User: The target is a 4-vinyl reductase (4VR) domain-containing protein from a Candidatus Bathyarchaeota archaeon. Its site is mostly helical, mixing hydrophobic and charged side chains.

Target sequence: MSEVKLSEEEWPPEKKWKATGRTRCWYMAELERAVYERFGEAGLKVIKQVWRKGAENFFLRGLKSFNIEGNDAKTFVSYFKLAQEIMGYKMEIVEASSKKAILRYHTCHFFENPDPIAAKLCSEGHFEFEKRAAELLNHKLKVKFEKLRSAGDPYCEMVVELEE

Starting minibinder, 73 residues: MSEEEAFKKLEDLLMELSEIQKNGKDDKDQKELLKKIHKLWQELISQIGEESLEKLVEMFMYFFFNFFFPFFD

Computed backbone of the complex, before any changes:
């Protein structure tokens, strides 16, 4: 800690931006881990509520700013693909129709290494954002993650279905 | 430092970081500021009770989402 190595090479602005996004994700996750480790389920309850508030405050704004229109499964995954790519994630749309969409997350800047706490914070905490976002966009959307990197899978896989 | 002073300092540091990012110029200053922020919130978590927990987590949620503010109106 006594010596900080400074890069002598200037990164392009896009690379700097993505590194900043990655760093913010990491610090948010580290805060959540510390909260859960000290407060347990009471901490997790707060984390869940705050991620839901995040969707309430920012999801629809994001759709508008990204010029994404619609309320179906394809629309839902389009938001997350773009938002995560802005943060430097490697994303893949596997399926994209009005009735069903599948989005793969090949990286995760919140939980880069799997462990039981990361998996719990991901599946029970962060997922509240997607659940609330679906409610805000179209109450007939059902969202689930079939695979989670934080639990040891090779990628995260979000499956979105529009119920009739 | 009191809990109130710590929250105020943390808020000030997060605002300073947001200002540096708006200018888009200096990774060195961001790195040092993030170290100060990290140290302060770790100390804050060790001191607070459940009643202040939502304030802390929500502050970081806004910090995370202000990353996107250049794209938001």
């Amino acid at each position: 800690m006594s010596e900080v190595k400074l890069s002598e090479e200037e990164w392009p602005p896009e690379k700097k931006w993505k590194a900043t996004g990655r760093t913010r994700c990491w610090y948010m996750a580290e805060l959540e881990r510390a909260v859960y480790e000290r407060f347990g389920e009471a901490g997790l309850k707060v984390i869940k509520q705050v991620w839901r508030k995040g969707a309430e405050n920012f999801f629809l704004r994001g759709l508008k700013s990204f010029n994404i229109e619609g309320n179906d499964a394809k629309t839902f995954v389009s938001y997350f693909k773009l938002a995560q790519e802005i943060m430097g994630y490697k994303m893949e749309i596997v399926e994209a129709s009005s009735k069903k969409a599948i989005l793969r997350y090949h990286t995760c800047h919140f939980f880069e290494n799997p462990d039981p706490i990361a998996a719990k914070l991901c599946s029970e905490g962060h997922f509240e954002f997607e659940k609330r976002a679906a409610e805000l966009l179209n109450h007939k959307l059902k969202v689930k993650f079939e695979k989670l990197r934080s639990a040891g899978d090779p990628y995260c896989e979000m499956v979105v279905e529009l119920e009739e | 430092m009191s809990e109130e002073e710590a929250f105020k300092k943390l808020e000030d540091l997060l605002m300073e970081l947001s200002e540096i990012q708006k200018n888009g110029k200096d990774d060195k200053d961001q790195k040092e500021l993030l170290k100060k922020i990290h140290k302060l919130w770790q100390e804050l978590i060790s001191q607070i009770g459940e009643e202040s927990l939502e304030k802390l987590v929500e502050m970081f949620m806004y910090f995370f989402f202000n990353f996107f503010f250049p794209f938001f109106d």

What kind of evidence is there on substitutions in this binder?

Advisor: The structures and outcomes are all predictions, with no experimental measurements behind them. Each mutant is built on the running best, initially your starting design, and compared with it.

User: Does lysine 31 to glutamine give a tighter or a looser binder?

Advisor: Neither; predicted affinity is about the same. Neither side chain keeps a contact with the target, and the starting design stays.

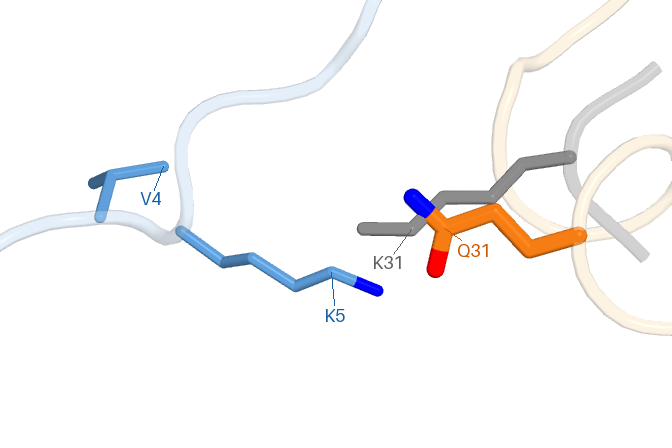
Lysine 31 to glutamine, with the old side chain gray, the new one orange and target residues Val4 and Lys5 blue. Dashes in these pictures mark polar contacts in a single prediction; the discussion ignores those that don't recur across predictions.

User: How does phenylalanine 65 to tyrosine affect the bound state?

Advisor: The modelled bound state is essentially unaltered. Either ring rests against the target's Phe58 and Phe129, so the hydroxyl seems to add nothing. The binder keeps Phe65.

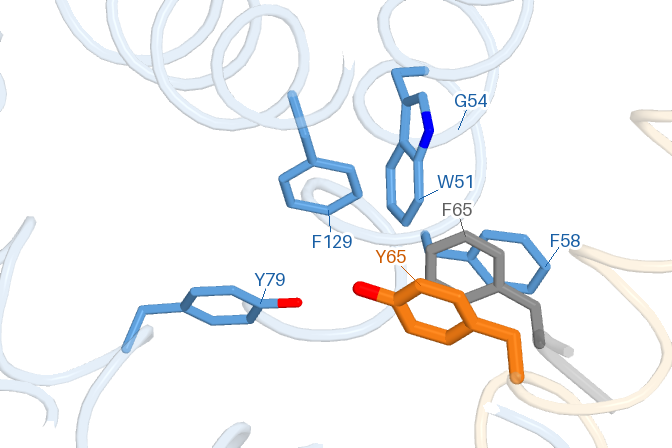
Phenylalanine 65 to tyrosine, with target residues including Trp51, Phe58 and Phe129.

User: Does phenylalanine 69 to aspartate enhance affinity?

Advisor: Yes, predicted affinity is enhanced, and this mutant becomes the running best. Neither residue holds a target contact, though the binder's Leu34 gains a backbone hydrogen bond to the target's Tyr27. Aspartate may suit an exposed position better than an unused hydrophobic ring, but local contacts don't explain the gain.

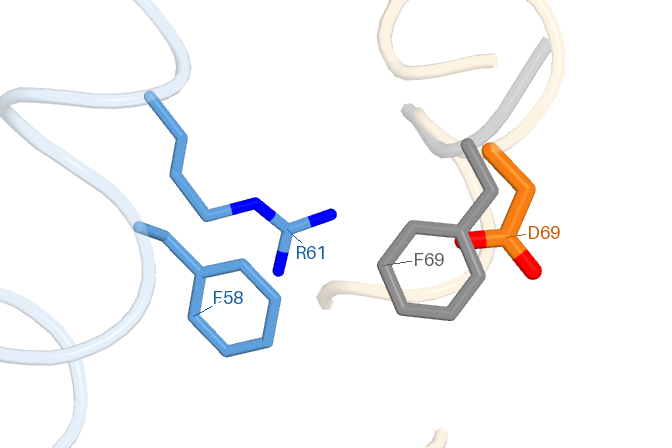
Phenylalanine 69 to aspartate, with the target's Phe58 and Arg61.

User: Does phenylalanine 63 to tyrosine make the binder stick better?

Advisor: No, predicted binding stays roughly where it was, so the substitution is dropped. Both residues lie against the target's Arg24 and share a backbone hydrogen bond with it, which needs no hydroxyl.

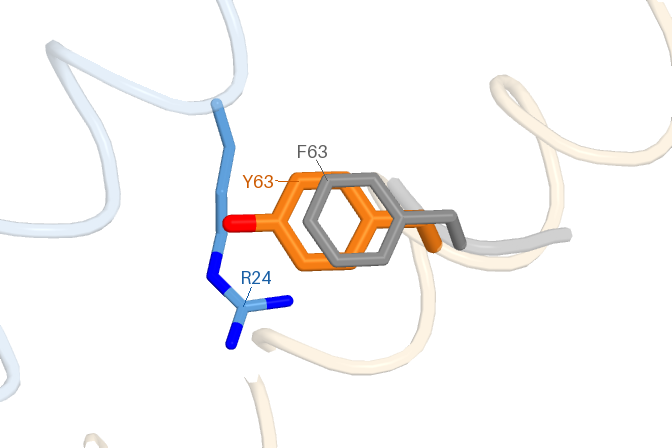
Phenylalanine 63 to tyrosine, with the target's Arg24.

User: Do serine 46 to lysine, leucine 53 to isoleucine and phenylalanine 72 to histidine together make the binder less effective?

Advisor: Yes, it is predicted to be less effective, and none is kept. The binder's Phe72 covers the target's Phe58, Arg61, Gly62 and Ser65, whereas the more polar histidine only grazes Arg61. Isoleucine retains leucine's partners, and position 46 remains marginal. The lost aromatic packing is a plausible cause, but it isn't isolated.

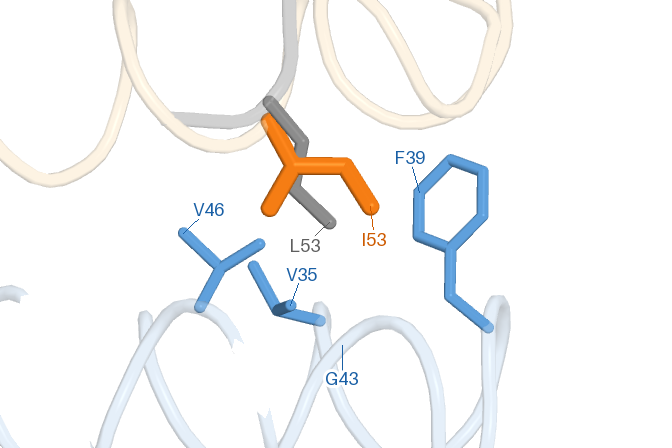
Leucine 53 to isoleucine, with the target's Val35, Phe39, Gly43 and Val46.

User: Is the phenylalanine 68 to alanine mutant tighter or looser than the running best?

Advisor: Far looser, by prediction, so it is discarded. The binder's Phe68 nestles against the target's Ala83, Ile86 and Met87. Alanine meets the target's Trp17 instead, and the binder's Phe63 loses its backbone hydrogen bond to the target's Arg24. A methyl group probably cannot anchor this segment on the hydrophobic patch.

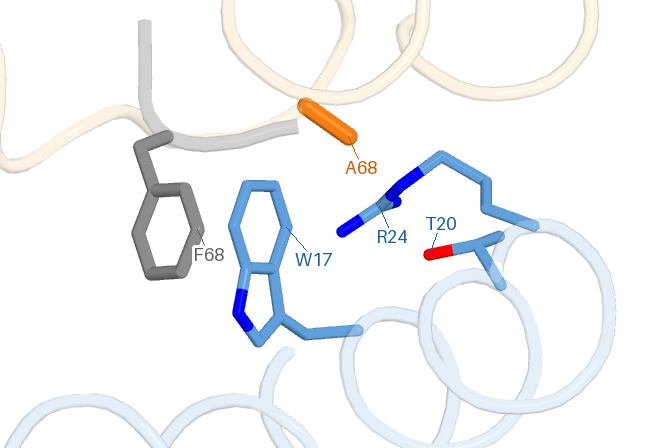
Phenylalanine 68 to alanine, with the old binder laid onto the new pose and the target's Trp17, Thr20 and Arg24.

User: What does methionine 61 to leucine do to the bound state?

Advisor: It is predicted to stabilise it, making this the running best. Leucine keeps methionine's contact with the target's Val50 and trades Gly54 for Lys53. Elsewhere, the binder's His38 gains a hydrogen bond to the target's Glu30. Leucine is less flexible and may cost less to hold in place, though that is an inference.

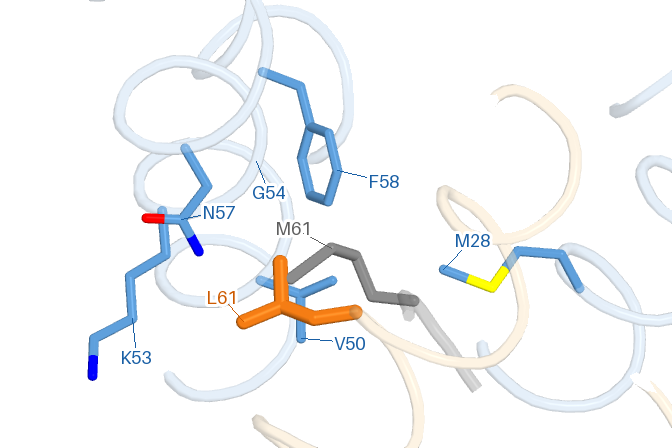
Methionine 61 to leucine, with target residues including Val50, Lys53 and Gly54.

User: Does combining tryptophan 41 to methionine, glutamate 54 to alanine and phenylalanine 71 to tyrosine enhance affinity?

Advisor: Yes, computed affinity is enhanced, and all three join the running best. Methionine reaches the target's Glu30 as well as Leu31, which tryptophan already touches. Position 54 stays peripheral, and tyrosine keeps phenylalanine's contacts with the target's Trp17 and Ile86. Flexible methionine may fit the target helix better, but no single substitution can take the credit.

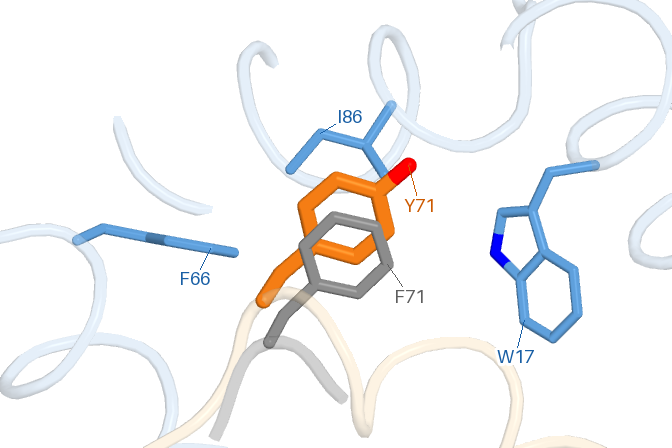
Phenylalanine 71 to tyrosine, with the target's Trp17, Phe66 and Ile86.

User: Does proline 70 to leucine improve the binder's hold?

Advisor: No, modelled binding hardly moves. Both side chains lean on the target's Trp17, which apparently accepts either. Proline stays.

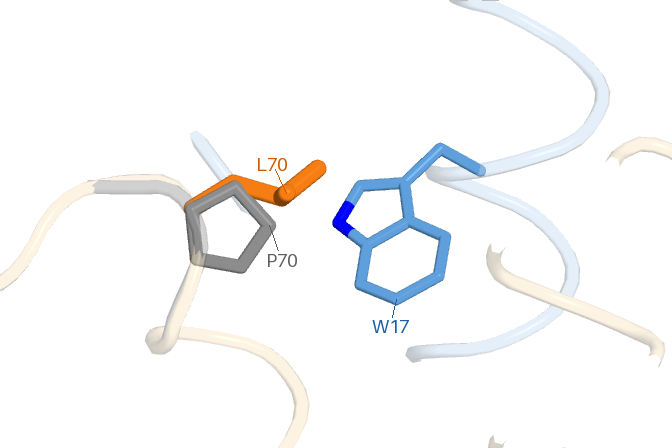
Proline 70 to leucine, with the target's Trp17.

User: Does leucine 34 to glutamine render the binder less effective?

Advisor: No; it is expected to be about equally effective. The backbone hydrogen bond to the target's Tyr27 survives while the packing against that residue goes, suggesting this packing matters little. The running best is unchanged.

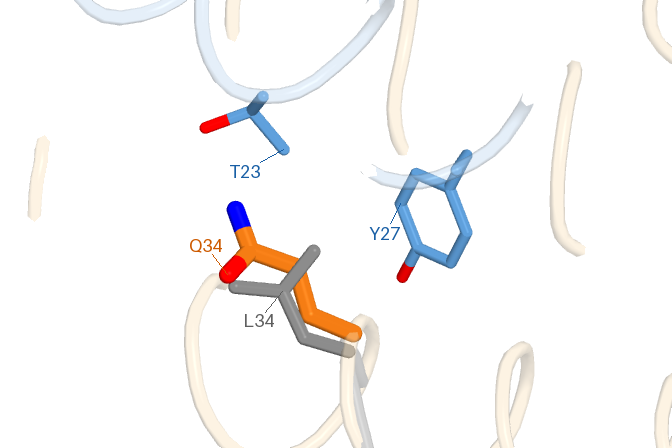
Leucine 34 to glutamine, with the target's Thr23 and Tyr27.

User: Does serine 46 to glutamate tighten or loosen binding?

Advisor: Neither; predicted affinity roughly matches the running best, which stands. Like serine, glutamate only brushes the target's Arg38, and the opposite charges form no salt bridge.

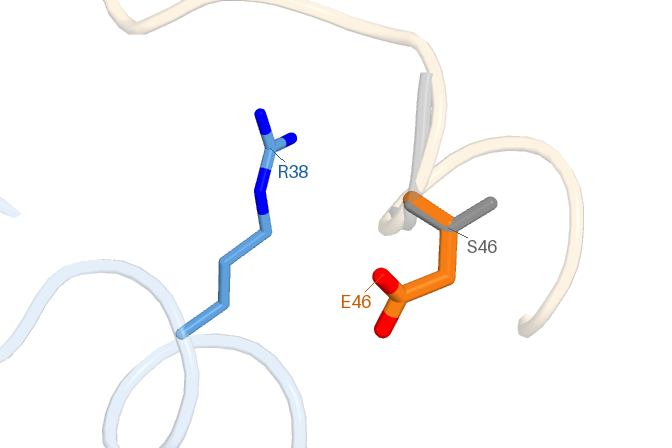
Serine 46 to glutamate, with the target's Arg38.

User: How do histidine 38 to arginine, asparagine 66 to glutamate and proline 70 to tryptophan jointly affect the bound state?

Advisor: The modelled bound state is destabilised, so none carries forward. Hydrogen bonds from binder positions 38 and 66 to the target's Glu30 and Arg24, respectively, become salt bridges, and tryptophan keeps proline's contact with the target's Trp17. These contacts don't explain the decline or identify a culprit. In general, a salt bridge need not repay the cost of removing water from its charges.

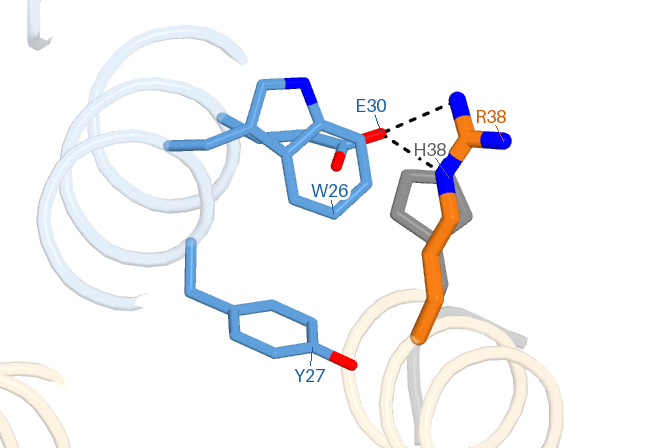
Histidine 38 to arginine, with the target's Trp26, Tyr27 and Glu30.

User: Does the glutamine 47 to threonine mutant show enhanced affinity?

Advisor: No, predicted affinity is comparable. Either residue merely skims the target's Arg38, so little seems at stake. Glutamine stays.

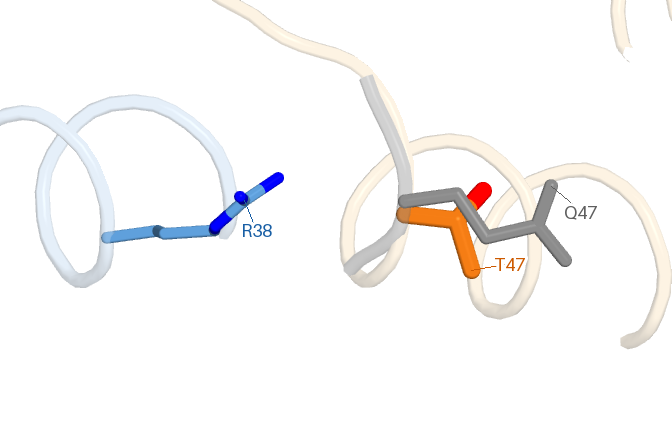
Glutamine 47 to threonine, with the target's Arg38.

User: Does isoleucine 45 to valine help the binder stick?

Advisor: No, computed binding stays about level, and isoleucine remains. The shorter valine no longer reaches the target's Leu31, but keeps Ala34, Val35 and the backbone hydrogen bond to Arg38, which appear sufficient.

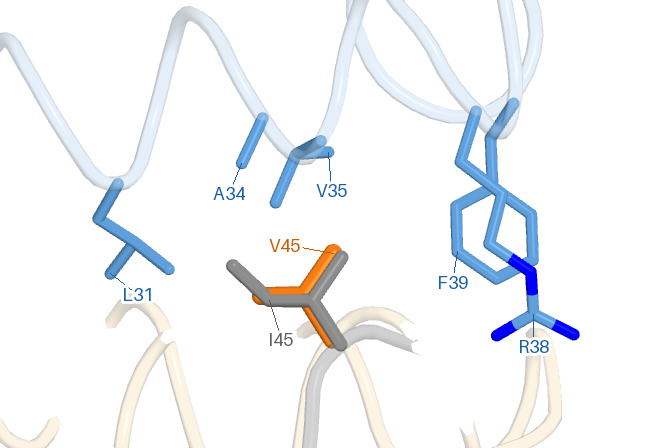
Isoleucine 45 to valine, with target residues including Leu31, Ala34, Val35 and Arg38.

User: Is the binder less effective with phenylalanine 64 to tyrosine?

Advisor: No; it is predicted to be similarly effective. Tyrosine gives up the target's Arg24 but still sits among Cys25, Trp51, Met87 and Phe110, so this pocket seems to accept either ring. Phenylalanine is retained.

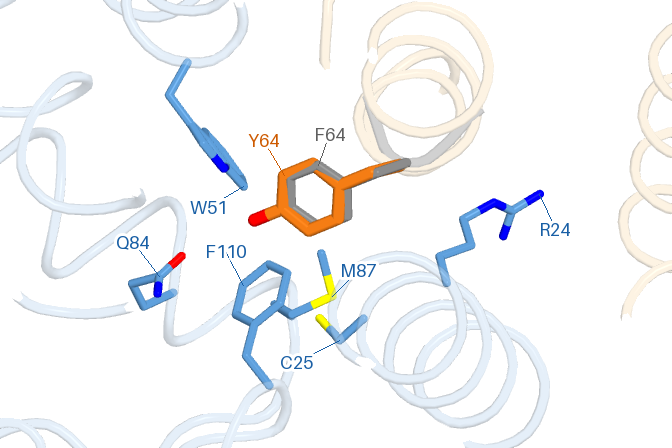
Phenylalanine 64 to tyrosine, with target residues including Cys25, Trp51, Met87 and Phe110.

User: Is binding tighter or looser with phenylalanine 63 to tryptophan, phenylalanine 67 to proline and aspartate 69 to tryptophan?

Advisor: Much looser in the prediction, so the running best stands. Proline loses phenylalanine's backbone hydrogen bond to the target's Trp17 and its packing with Lys18, Gly21 and Ile86, and may also distort the binder's helix. The binder's Trp63 adds contact with the target's Tyr27, while position 69 regains a large ring with little to touch. Proline is a reasonable suspect, but the effects can't be separated.

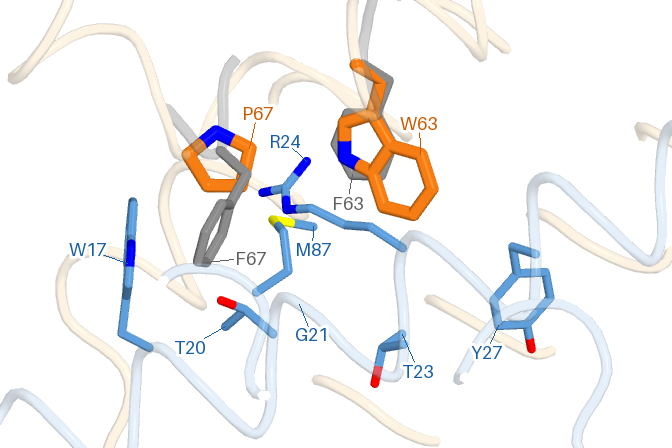
Phenylalanine 67 to proline and phenylalanine 63 to tryptophan, with target residues including Trp17, Arg24, Tyr27 and Met87.

User: What happens to the bound state with glycine 49 to aspartate, alanine 54 to isoleucine and glutamate 58 to aspartate?

Advisor: Its predicted stability is about the same, and none is adopted. Position 49 stays marginal, and isoleucine settles against the target's Val46. The binder's Asp58 loses packing with the target's Val50 and Lys53 but keeps the salt bridge to that lysine. Small gains and losses may cancel.

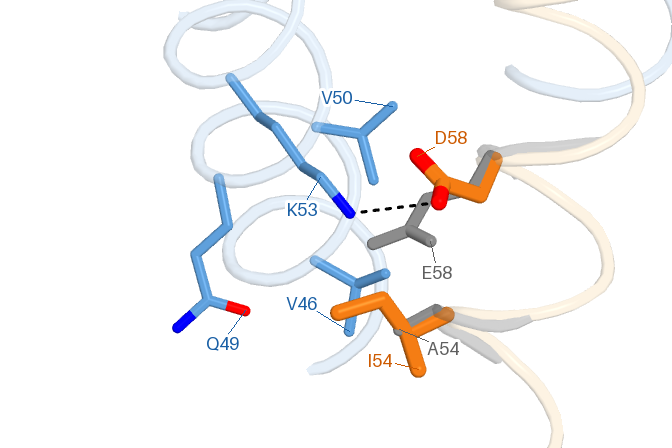
Glutamate 58 to aspartate and alanine 54 to isoleucine, with the target's Val46, Gln49, Val50 and Lys53.

User: Does leucine 53 to asparagine enhance affinity?

Advisor: No, predicted affinity is greatly diminished, so leucine stays. It fits among the target's Val35, Phe39 and Val46, whereas asparagine retains only Phe39. A polar amide probably suits this hydrophobic cluster poorly, since those side chains offer it no hydrogen-bond partner.

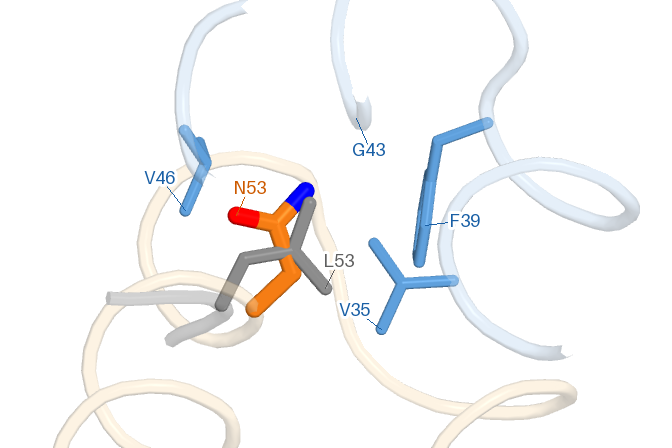
Leucine 53 to asparagine, with the target's Val35, Phe39, Gly43 and Val46.

User: Does isoleucine 37 to valine improve binding?

Advisor: No, predicted binding is much the same. Valine still reaches the target's Tyr27, so the extra carbon seems dispensable. The substitution is not kept.

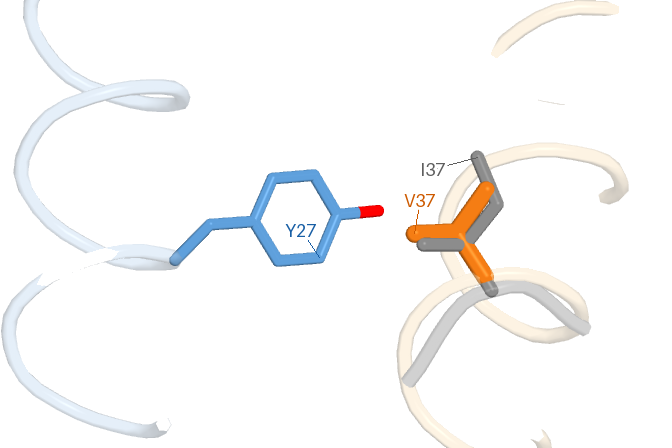
Isoleucine 37 to valine, with the target's Tyr27.

User: Which design is best overall?

Advisor: The one carrying phenylalanine 69 to aspartate, methionine 61 to leucine, tryptophan 41 to methionine, glutamate 54 to alanine and phenylalanine 71 to tyrosine. It is predicted to bind far better than the start, and its interface is modelled with confidence.

Final sequence: MSEEEAFKKLEDLLMELSEIQKNGKDDKDQKELLKKIHKLMQELISQIGEESLAKLVEMFLYFFFNFFDPYFD

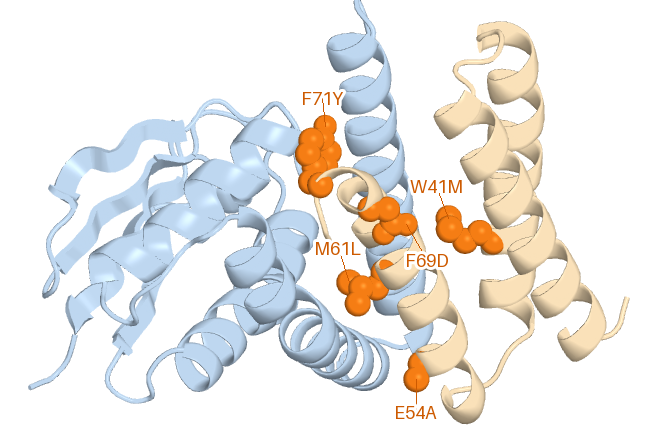
The whole final complex, with the target pale blue, the binder pale orange and side chains that differ from the start as orange spheres.

User: What does this target want from a binder?

Advisor: The predictions favor a hydrophobic face along the binder's third helix. The clearest cases are binder Leu53, against the target's Val35, Phe39 and Val46, and binder Phe68, against the target's Ala83, Ile86 and Met87. Leucine is preferred to methionine at binder position 61, and positions 63 to 65 accept phenylalanine or tyrosine. The binder's Phe67 and Phe72 look worth keeping, as do Met41, Ala54 and Tyr71, though that evidence comes from combined substitutions.

Around this core, the predictions favor aspartate over phenylalanine at position 69 and tolerate the single substitutions tried at 31, 34, 37, 45, 46, 47 and 70. Extra salt bridges bring no evident benefit in the mutant that forms them. Above all, the predictions argue against shrinking the hydrophobic anchors or making them polar, and, less certainly, against proline at position 67.